The starting design is a nanobody lying against a DUF3606 domain-containing protein from Ignavibacteriota. The end of its CDR3 pairs with a target strand, while CDR1, CDR2 and part of the framework cover the neighbouring helices and a loop. Plausible as they are, all structures and binding effects here are predictions, not measurements.

Target: MRVRSESVDMRRYPFRGIYTEVAKEEGVTPEAIRQAVKYGNPRILEKVAGKIEERRAKVRRYNDAVA

Starting nanobody: EVQLQASGGGLVQAGGSLRLSCAASGRTLSNSFFAWFRQAPGKEREFVTAINWSRGITSYTDSVKGRFTISRDNAKNTVYLEMNSLKPEDTAVYYCATIEYYSDYDSGTEYLKIYWGQGTQVTVSS

Folding the sequences together gives this model.
């Protein structure tokens, strides 16, 4: 069976800027968001994961439109 | 490497309940999140809930708060999703995942590693 893991690089397209977006929503710095993810804050993880899925959906919609 | 096996899906009438299980095998890092995602037909996969494995702290997306409960059993390396007051809009394939934070010393790169389980179908009829 194929490997069912993925790496989400938060510094590269399509995910670049997610920490900044969440930071603006929370009224904190992007560094604070990164630390919250690193040290296991699930509320912040929820917001970050939501942005990740939005970015994937945007890429998928572009790919579907071009096909 | 982590393998995840989700189970417990099925068909239920609106207002009913289901309990999903996700058993982990292989290595699980102590700083992991366990999360449930779902994907309804024709829609994008969305986050549902997560639990910080070591601390037991939880979070829920707004649409499921008060109806869904995530919990863990450390001895069995298993998380559960208890779903109550189910609505037709909860119909989806539910996926469990582990999410881990990593940094690469040499590059300074930081990333999230996500391990996906197989999905389990939940269907809520009116």
């Amino acid at each position: 069976m194929r490997v069912r893991s993925e790496s989400v690089d938060m510094r590269r397209y399509p995910f670049r800027g997610i920490y900044t977006e969440v930071a603006k929503e929370e009224g904190v710095t992007p560094e604070a968001i990164r630390q919250a993810v690193k040290y296991g804050n699930p509320r912040i993880l929820e917001k970050v994961a939501g942005k990740i899925e939005e970015r994937r959906a945007k890429v998928r919609r572009y790919n579907d439109a071009v096909a | 490497e982590v393998q995840l096996q989700a189970s417990g899906g099925g068909l239920v009438q609106a207002g009913g309940s289901l309990r999903l299980s996700c058993a982990a095998s292989g290595r699980t890092l102590s700083n992991s999140f366990f999360a449930w995602f779902r994907q309804a037909p024709g829609k994008e996969r969305e986050f549902v809930t997560a639990i910080n494995w070591s601390r037991g702290i939880t979070s829920y997306t707004d649409s499921v708060k008060g109806r869904f409960t995530i919990s863990r059993d450390n001895a069995k390396n298993t998380v559960y999703l208890e779903m109550n007051s189910l609505k037709p809009e909860d119909t989806a394939v539910y996926y469990c995942a582990t999410i881990e934070y990593y940094s690469d010393y040499d590059s300074g790169t930081e990333y999230l590693k996500i391990y996906w389980g197989q999905g389990t179908q939940v269907t809520v009829s009116s």

Numbering is sequential along each chain, with no antibody scheme, and residues belong to the nanobody unless marked as the target's. Leu112, Ile114 and Trp116 form backbone hydrogen bonds with target Val8, Glu6 and Arg4, respectively. Phe33 covers the turn around target Gly40, while Glu44, Arg45 and Glu110 form salt bridges with target Arg60, Glu53 and Arg34. This is the first running best, and replacements carry forward only when a design improves on the running best.

## Design 1

The replacements are serine 59 to alanine, glutamate 110 to lysine, leucine 112 to aspartate and isoleucine 114 to phenylalanine. Ser59 hydrogen-bonds to target Glu46, Glu110 pairs with target Arg34, and the other two hold the target strand.

Computed binding goes down sharply, and no reliable pose emerges. Reversing a salt-bridge charge and putting an acid on the pairing strand are both plausible causes.

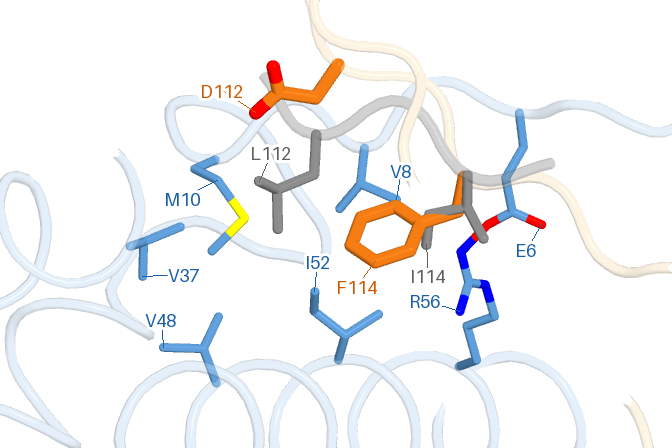
Isoleucine 114 to phenylalanine and leucine 112 to aspartate, overlaid on the earlier pose, with old side chains gray, new ones orange and target residues, including Val8 and Ile52, blue. These views use one predicted model apiece and draw its polar contacts as dashes; the discussion ignores those that don't recur across predictions.

## Design 2

The only replacement is tyrosine 101 to isoleucine, at a CDR3 position resting against target Lys38.

Computed binding falls a long way, with no dependable placement for the nanobody. Isoleucine branches right beside the backbone, which may suit this part of the loop poorly.

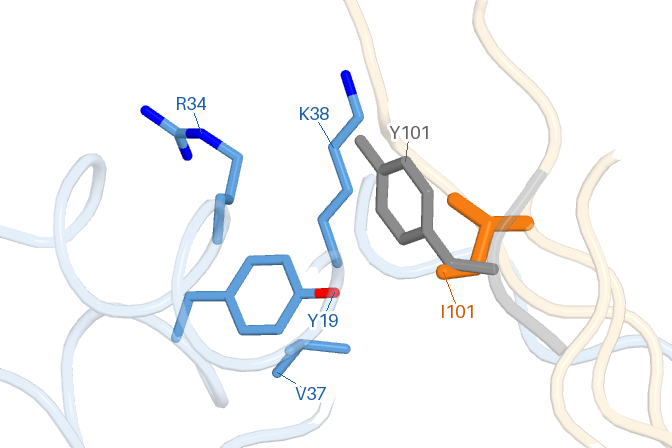
Tyrosine 101 to isoleucine, near target Arg34, Val37 and Lys38.

## Design 3

This design combines asparagine 52 to arginine, threonine 58 to serine and tyrosine 115 to valine. Asn52 hydrogen-bonds to the backbone of target Gly40, Thr58 grazes target Pro42, and Tyr115 lies against target Ser5.

Computed binding holds about level, so the start remains the running best. Arg52 reaches the backbone of target Lys38 and leans on target Tyr39, while Val115 only skims the strand and Trp116 loses its hydrogen bond to target Glu6. Gains and losses may cancel.

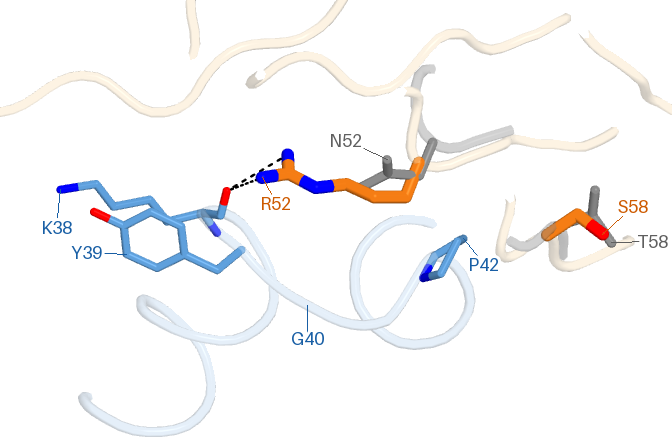
Asparagine 52 to arginine and threonine 58 to serine, with target Lys38, Tyr39, Gly40 and Pro42.

## Design 4

Next is isoleucine 114 to tyrosine, alone. Besides its backbone bond, Ile114 makes side-chain contact with target Glu6 and Val8.

Computed binding goes up a great deal, making this the running best. Tyr114 keeps the backbone bond and spans target Val8 and Ile52. The ring probably helps by bridging hydrophobic side chains on the strand and a helix. Elsewhere, Glu44 gains a salt bridge to target Arg61, and Tyr101 meets target Arg34.

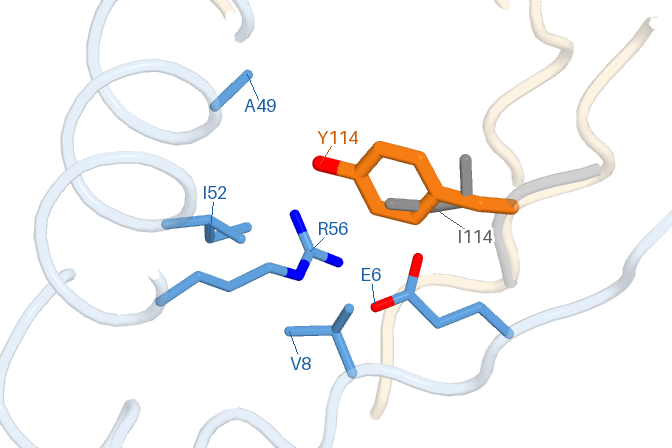
Isoleucine 114 to tyrosine, among target Glu6, Val8 and Ile52.

## Design 5

Arginine 55 to methionine, tyrosine 111 to lysine and tyrosine 114 to histidine come together. Arg55 brushes target Tyr39, Tyr111 rests on target Ser7, and Tyr114 bridges target Val8 and Ile52.

The result is a steep drop in computed binding, without a trustworthy pose. The smaller, more polar histidine may serve that hydrophobic patch badly, though its effect is not isolated.

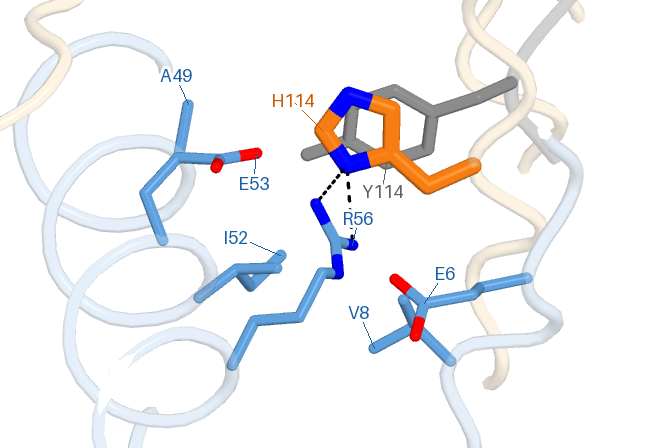
Tyrosine 114 to histidine, near target Val8, Ala49 and Ile52.

## Design 6

Here the replacements are arginine 55 to tyrosine, serine 59 to alanine, isoleucine 99 to leucine and tyrosine 114 to arginine. On the target, the old residues touch Tyr39 (lightly), Pro42 and Glu46, Leu45, and Val8 and Ile52, respectively.

Computed binding goes far down, and the pose is uncertain. A charge at the hydrophobic patch and the loss of Ser59's hydrogen-bonding hydroxyl are reasonable suspects.

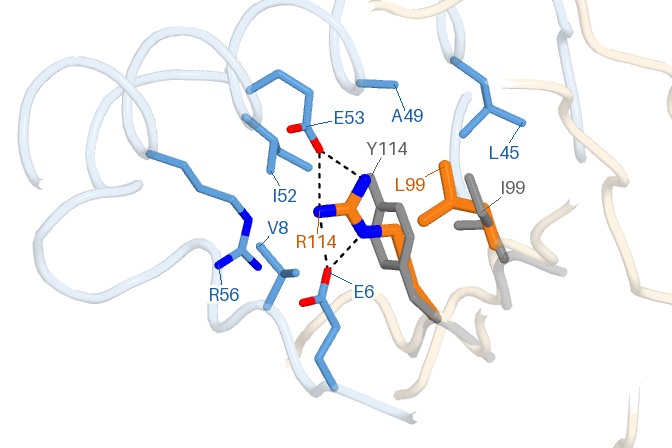
Tyrosine 114 to arginine and isoleucine 99 to leucine, with target Val8, Leu45 and Ile52.

## Design 7

Threonine 109 to arginine alters a CDR3 residue that has no lasting contact with the target.

Computed binding is essentially unchanged, and the replacement is not kept. Arg109 forms a salt bridge with target Asp9 but also approaches target Arg12, so repulsion may offset the attraction.

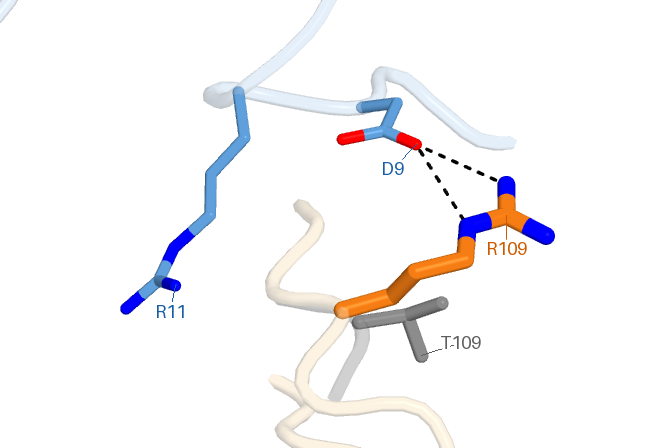
Threonine 109 to arginine, beside target Asp9 and Arg11.

## Design 8

Threonine 109 to arginine returns, with isoleucine 57 to serine and glutamate 100 to serine. Of the old residues, only Ile57 steadily touches the target, at its Pro42.

Computed binding goes up, and all three replacements enter the running best. Ser57 still meets target Pro42, Ser100 has no steady partner, Arg109 merely grazes target Arg11, and Asn52 loses its packing against target Gly40. These contacts do not explain the gain.

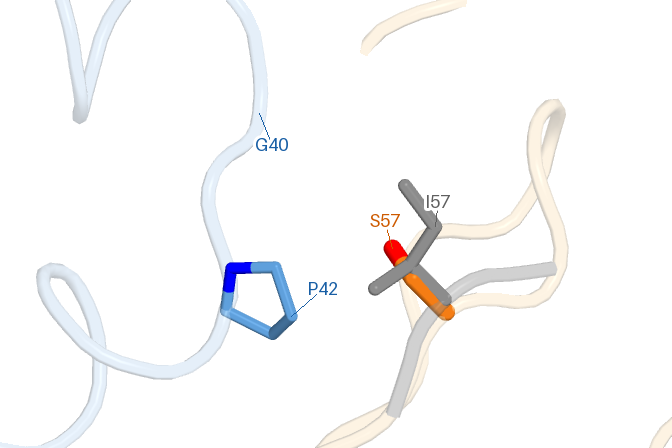
Isoleucine 57 to serine, beside target Gly40 and Pro42.

## Design 9

This design makes four replacements: serine 57 to tyrosine, glycine 108 to tryptophan, glutamate 110 to aspartate and leucine 112 to tryptophan. Ser57 touches target Pro42, and Gly108's backbone bonds to target Arg11. Glu110 engages target Met10, Tyr19 and Arg34, and Leu112 meets target Val8 and Met10.

Computed binding drops heavily. Trp112 reaches a broad hydrophobic surface including target Val37, Leu45 and Ile52, but the shorter Asp110 loses the salt bridge, and Phe33 and Ile99 lose contacts. Added bulk may be displacing other parts of the interface.

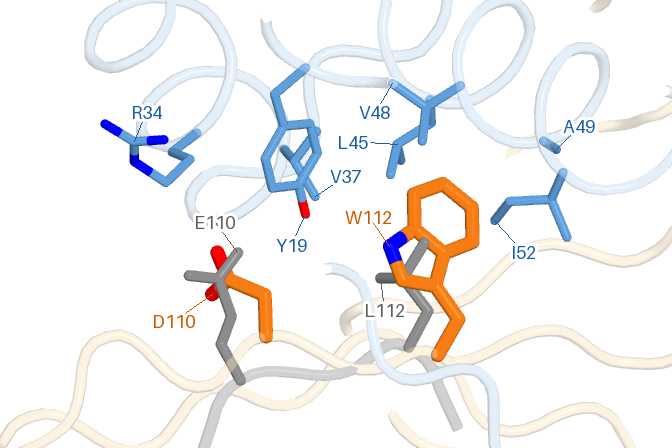
Leucine 112 to tryptophan and glutamate 110 to aspartate, with target Tyr19, Arg34, Val37 and Leu45.

## Design 10

Threonine 58 to valine accompanies tyrosine 111 to valine and tyrosine 114 to methionine. Thr58 skims target Pro42, Tyr111 lies on target Ser7, and Tyr114 spans target Val8 and Ile52.

A large fall in computed binding follows. Val111 adds contact with target Asp9, but Met114 keeps target Val8 without reaching Ile52. Losing that bridge is a likely contributor.

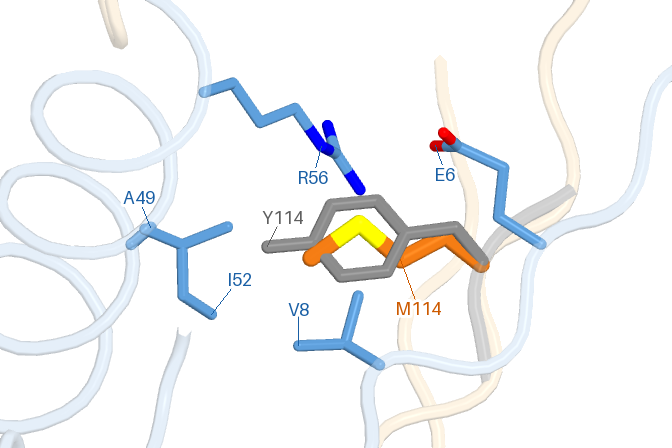
Tyrosine 114 to methionine, near target Glu6, Val8 and Ile52.

## Design 11

The replacements are threonine 58 to phenylalanine, serine 59 to methionine, arginine 109 to tyrosine and tyrosine 114 to phenylalanine. Thr58 and Arg109 make only glancing contacts, Ser59 bonds to target Glu46, and Tyr114 covers target Val8 and Ile52.

Computed binding goes down greatly. Phe114 preserves the tyrosine's contacts, whereas Met59 lies against target Pro42, Arg43 and Glu46 without the hydrogen bond. That points tentatively to position 59.

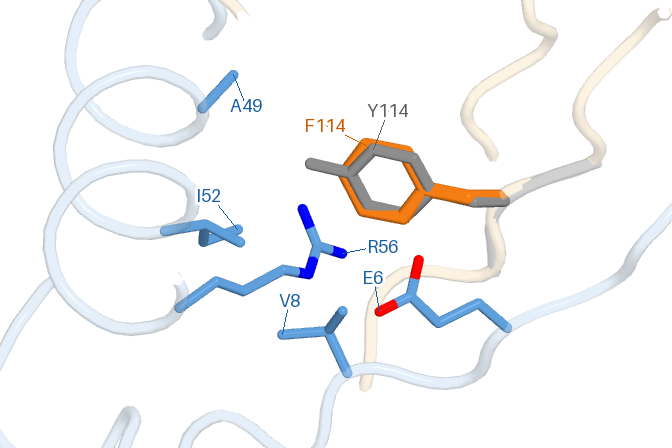
Tyrosine 114 to phenylalanine, with target Glu6, Val8 and Ile52.

## Design 12

Phenylalanine 33 to valine joins threonine 58 to asparagine, tyrosine 111 to leucine and tyrosine 114 to asparagine. Phe33 covers target Gly40 through Pro42 and Leu45, Thr58 brushes that proline, and the tyrosines meet target Ser7, Val8 and Ile52.

Computed binding ends up far lower, with no convincing pose. A short, polar asparagine seems ill suited to the patch under position 114, but the four effects cannot be separated.

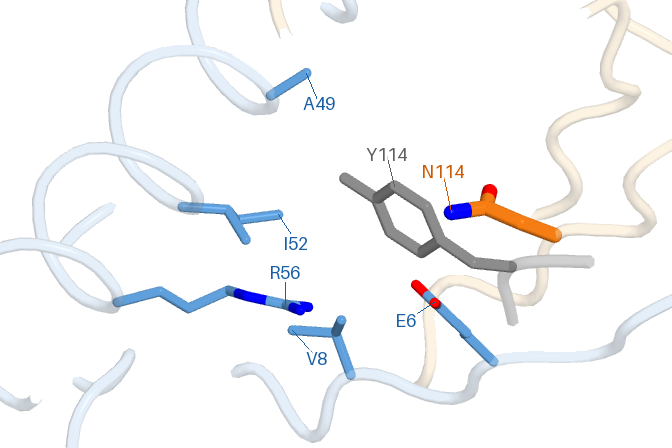
Tyrosine 114 to asparagine, near target Val8, Ala49 and Ile52.

## Design 13

This set is phenylalanine 33 to tryptophan, arginine 55 to threonine, leucine 112 to isoleucine and tyrosine 114 to phenylalanine. Phe33 covers the target's Gly40 turn, Arg55 grazes target Tyr39, and Leu112 and Tyr114 pair with the strand while touching target Met10 and Ile52, respectively.

Computed binding falls sharply. Trp33, Ile112 and Phe114 retain their predecessors' contacts, yet Thr55 loses touch, and hydrogen bonds vanish from Asn52 to target Gly40 and from Glu110 to target Tyr19. The new shapes may nudge their neighbours out of position.

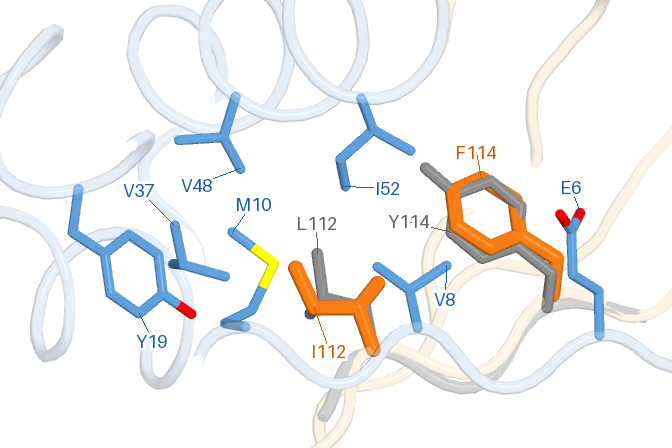
Leucine 112 to isoleucine and tyrosine 114 to phenylalanine, with target Val8, Met10, Tyr19 and Ile52.

## Design 14

Threonine 28 to isoleucine, phenylalanine 33 to valine, tyrosine 101 to leucine and tyrosine 102 to glutamine come together. Thr28 and Tyr102 lack steady contacts, Phe33 covers the target's Gly40 turn, and Tyr101 lies along target Arg34, Val37 and Lys38.

Computed binding goes up, and this becomes the running best. Val33 keeps target Gly40 and Leu45, and Leu101 keeps target Lys38. Asn31 now rests against target Tyr39, whose backbone gains hydrogen bonds from Asn52 and Arg55, although Ile99, Gly108 and Glu110 lose contacts. Smaller side chains may let CDR1 and CDR2 settle closer, but no single replacement can be credited.

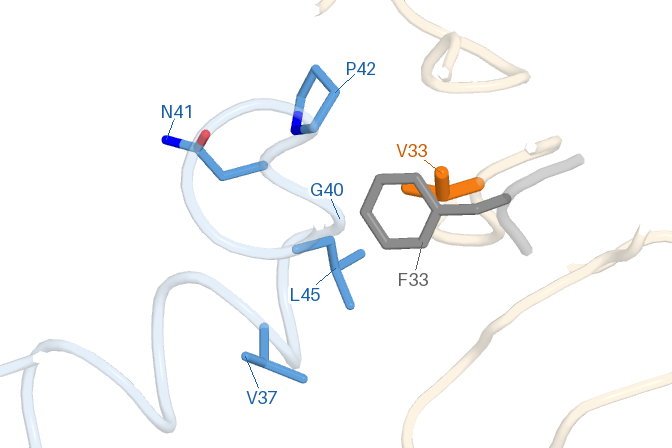
Phenylalanine 33 to valine, by target Gly40, Asn41, Pro42 and Leu45.

## Design 15

The replacements are serine 57 to asparagine, leucine 101 to valine and tyrosine 114 to asparagine. On the target, the old residues touch Pro42, Lys38 and the Val8 and Ile52 patch, respectively.

Computed binding goes down a long way. Asn57 and Val101 keep their partners, but Asn114 retains only the backbone bond, and framework Phe37 and Glu44 lose packing against the target helix. Strand pairing alone appears insufficient at position 114.

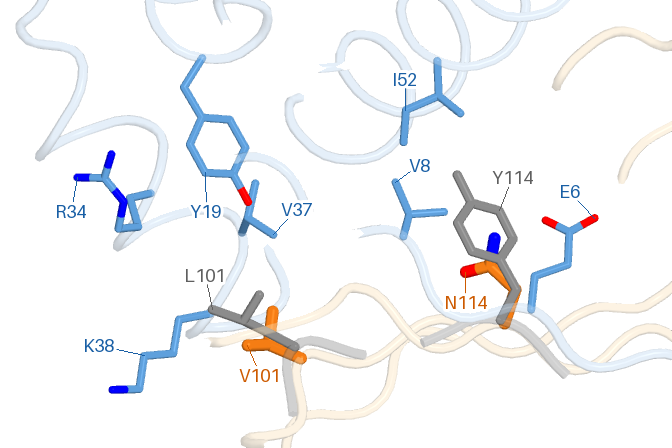
Tyrosine 114 to asparagine and leucine 101 to valine, with target Val8, Val37, Lys38 and Ile52.

## Design 16

Valine 33 to alanine is combined with serine 59 to arginine, glutamate 110 to valine and tyrosine 115 to asparagine. Val33 touches target Gly40 and Leu45, Ser59 bonds to target Glu46, Glu110 pairs with target Arg34, and Tyr115 covers target Val3 and Ser5.

Computed binding plunges, leaving the pose unresolved. Valine cannot form the salt bridge, and disturbing several contact regions at once probably compounds the loss.

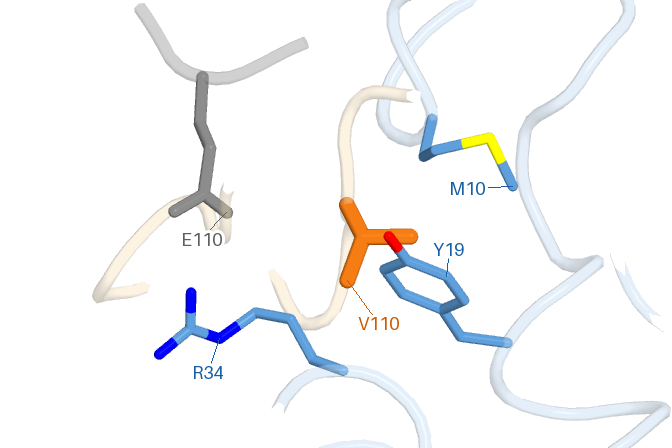
Glutamate 110 to valine, overlaid on the earlier pose beside target Met10, Tyr19 and Arg34.

## Design 17

This design has asparagine 31 to serine, leucine 101 to glutamate, glutamate 110 to lysine and tyrosine 114 to phenylalanine. In order, their target partners are Tyr39, Lys38, Arg34 and the Val8 and Ile52 patch.

Computed binding goes down. Ser31 and Phe114 keep those contacts, but Lys110 puts a positive charge beside target Arg34. Glu101 forms its own salt bridge to that arginine, perhaps compensating in part.

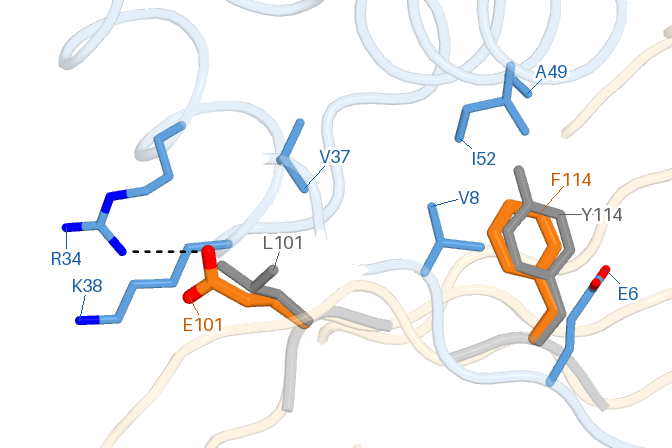
Tyrosine 114 to phenylalanine and leucine 101 to glutamate, with target Val8, Arg34, Lys38 and Ile52.

## Design 18

Here come alanine 50 to tyrosine, serine 57 to isoleucine, threonine 58 to leucine and leucine 112 to isoleucine. Ser57 rests on target Pro42, which Ala50 and Thr58 just graze, and Leu112 meets target Val8 and Leu45.

Computed binding drops steeply, and no pose is credible. Larger CDR2 side chains may crowd the proline, and the altered branching at 112 could also contribute.

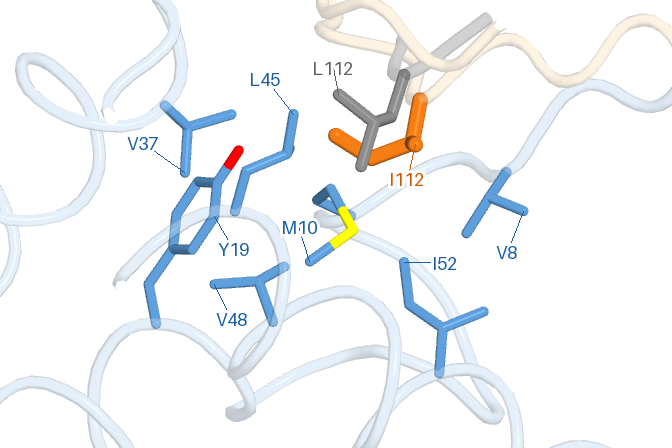
Leucine 112 to isoleucine, among target Val8, Met10, Val37 and Leu45.

## Design 19

Tyrosine 114 to phenylalanine now appears alone, removing the hydroxyl from the ring on target Val8 and Ile52.

Computed binding scarcely moves, and the running best keeps its tyrosine. Phe114 makes the same contacts, although Phe37 loses touch with target Glu53. The ring seems to be what matters, which suggests that the losses in designs 11, 13 and 17 come from their other replacements.

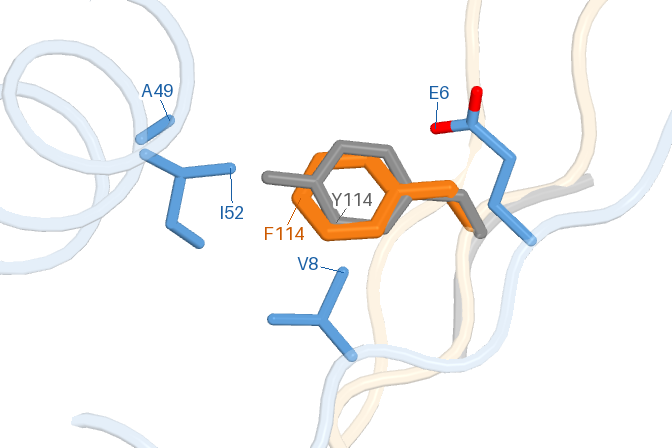
Tyrosine 114 to phenylalanine, beside target Glu6, Val8, Ala49 and Ile52.

## What the target wants

The overall best is design 14, with computed binding far above the start. It carries Tyr114 from design 4, Ser57, Ser100 and Arg109 from design 8, and its own Ile28, Val33, Leu101 and Gln102.

Final nanobody: EVQLQASGGGLVQAGGSLRLSCAASGRILSNSVFAWFRQAPGKEREFVTAINWSRGSTSYTDSVKGRFTISRDNAKNTVYLEMNSLKPEDTAVYYCATISLQSDYDSGREYLKYYWGQGTQVTVSS

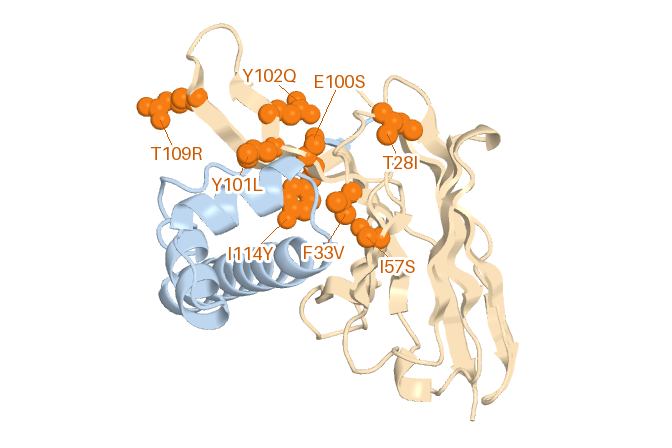
The whole final complex, with the target pale blue, the nanobody pale orange and side chains that differ from the start as orange spheres.

The predictions favor a binder that pairs with the target strand through the backbones of positions 112, 114 and 116, and lays tyrosine or phenylalanine at 114 across target Val8 and Ile52. This ring is the clearest lesson, because single replacements support it. Isoleucine does much worse there, as do the combined designs carrying histidine, methionine, arginine or asparagine.

The other preferences rest mostly on grouped replacements and are less certain. The predictions favor glutamate at 110 facing target Arg34, leucine at 112, and a small hydrogen-bonding serine at 59 facing target Glu46. Valine at 33 and leucine at 101 suffice, with Asn52 and Arg55 bonding to the backbone around target Tyr39. Framework Phe37, Glu44, Arg45 and Phe47 supply packing and salt bridges along the target helix, though none is varied.

The things to avoid, on these predictions, are bulk around target Pro42, loss or reversal of the charge at 110, and side chains branched next to the backbone at 101 or 112. Extra contact at one position is little use if it comes with lost hydrogen bonds and salt bridges elsewhere.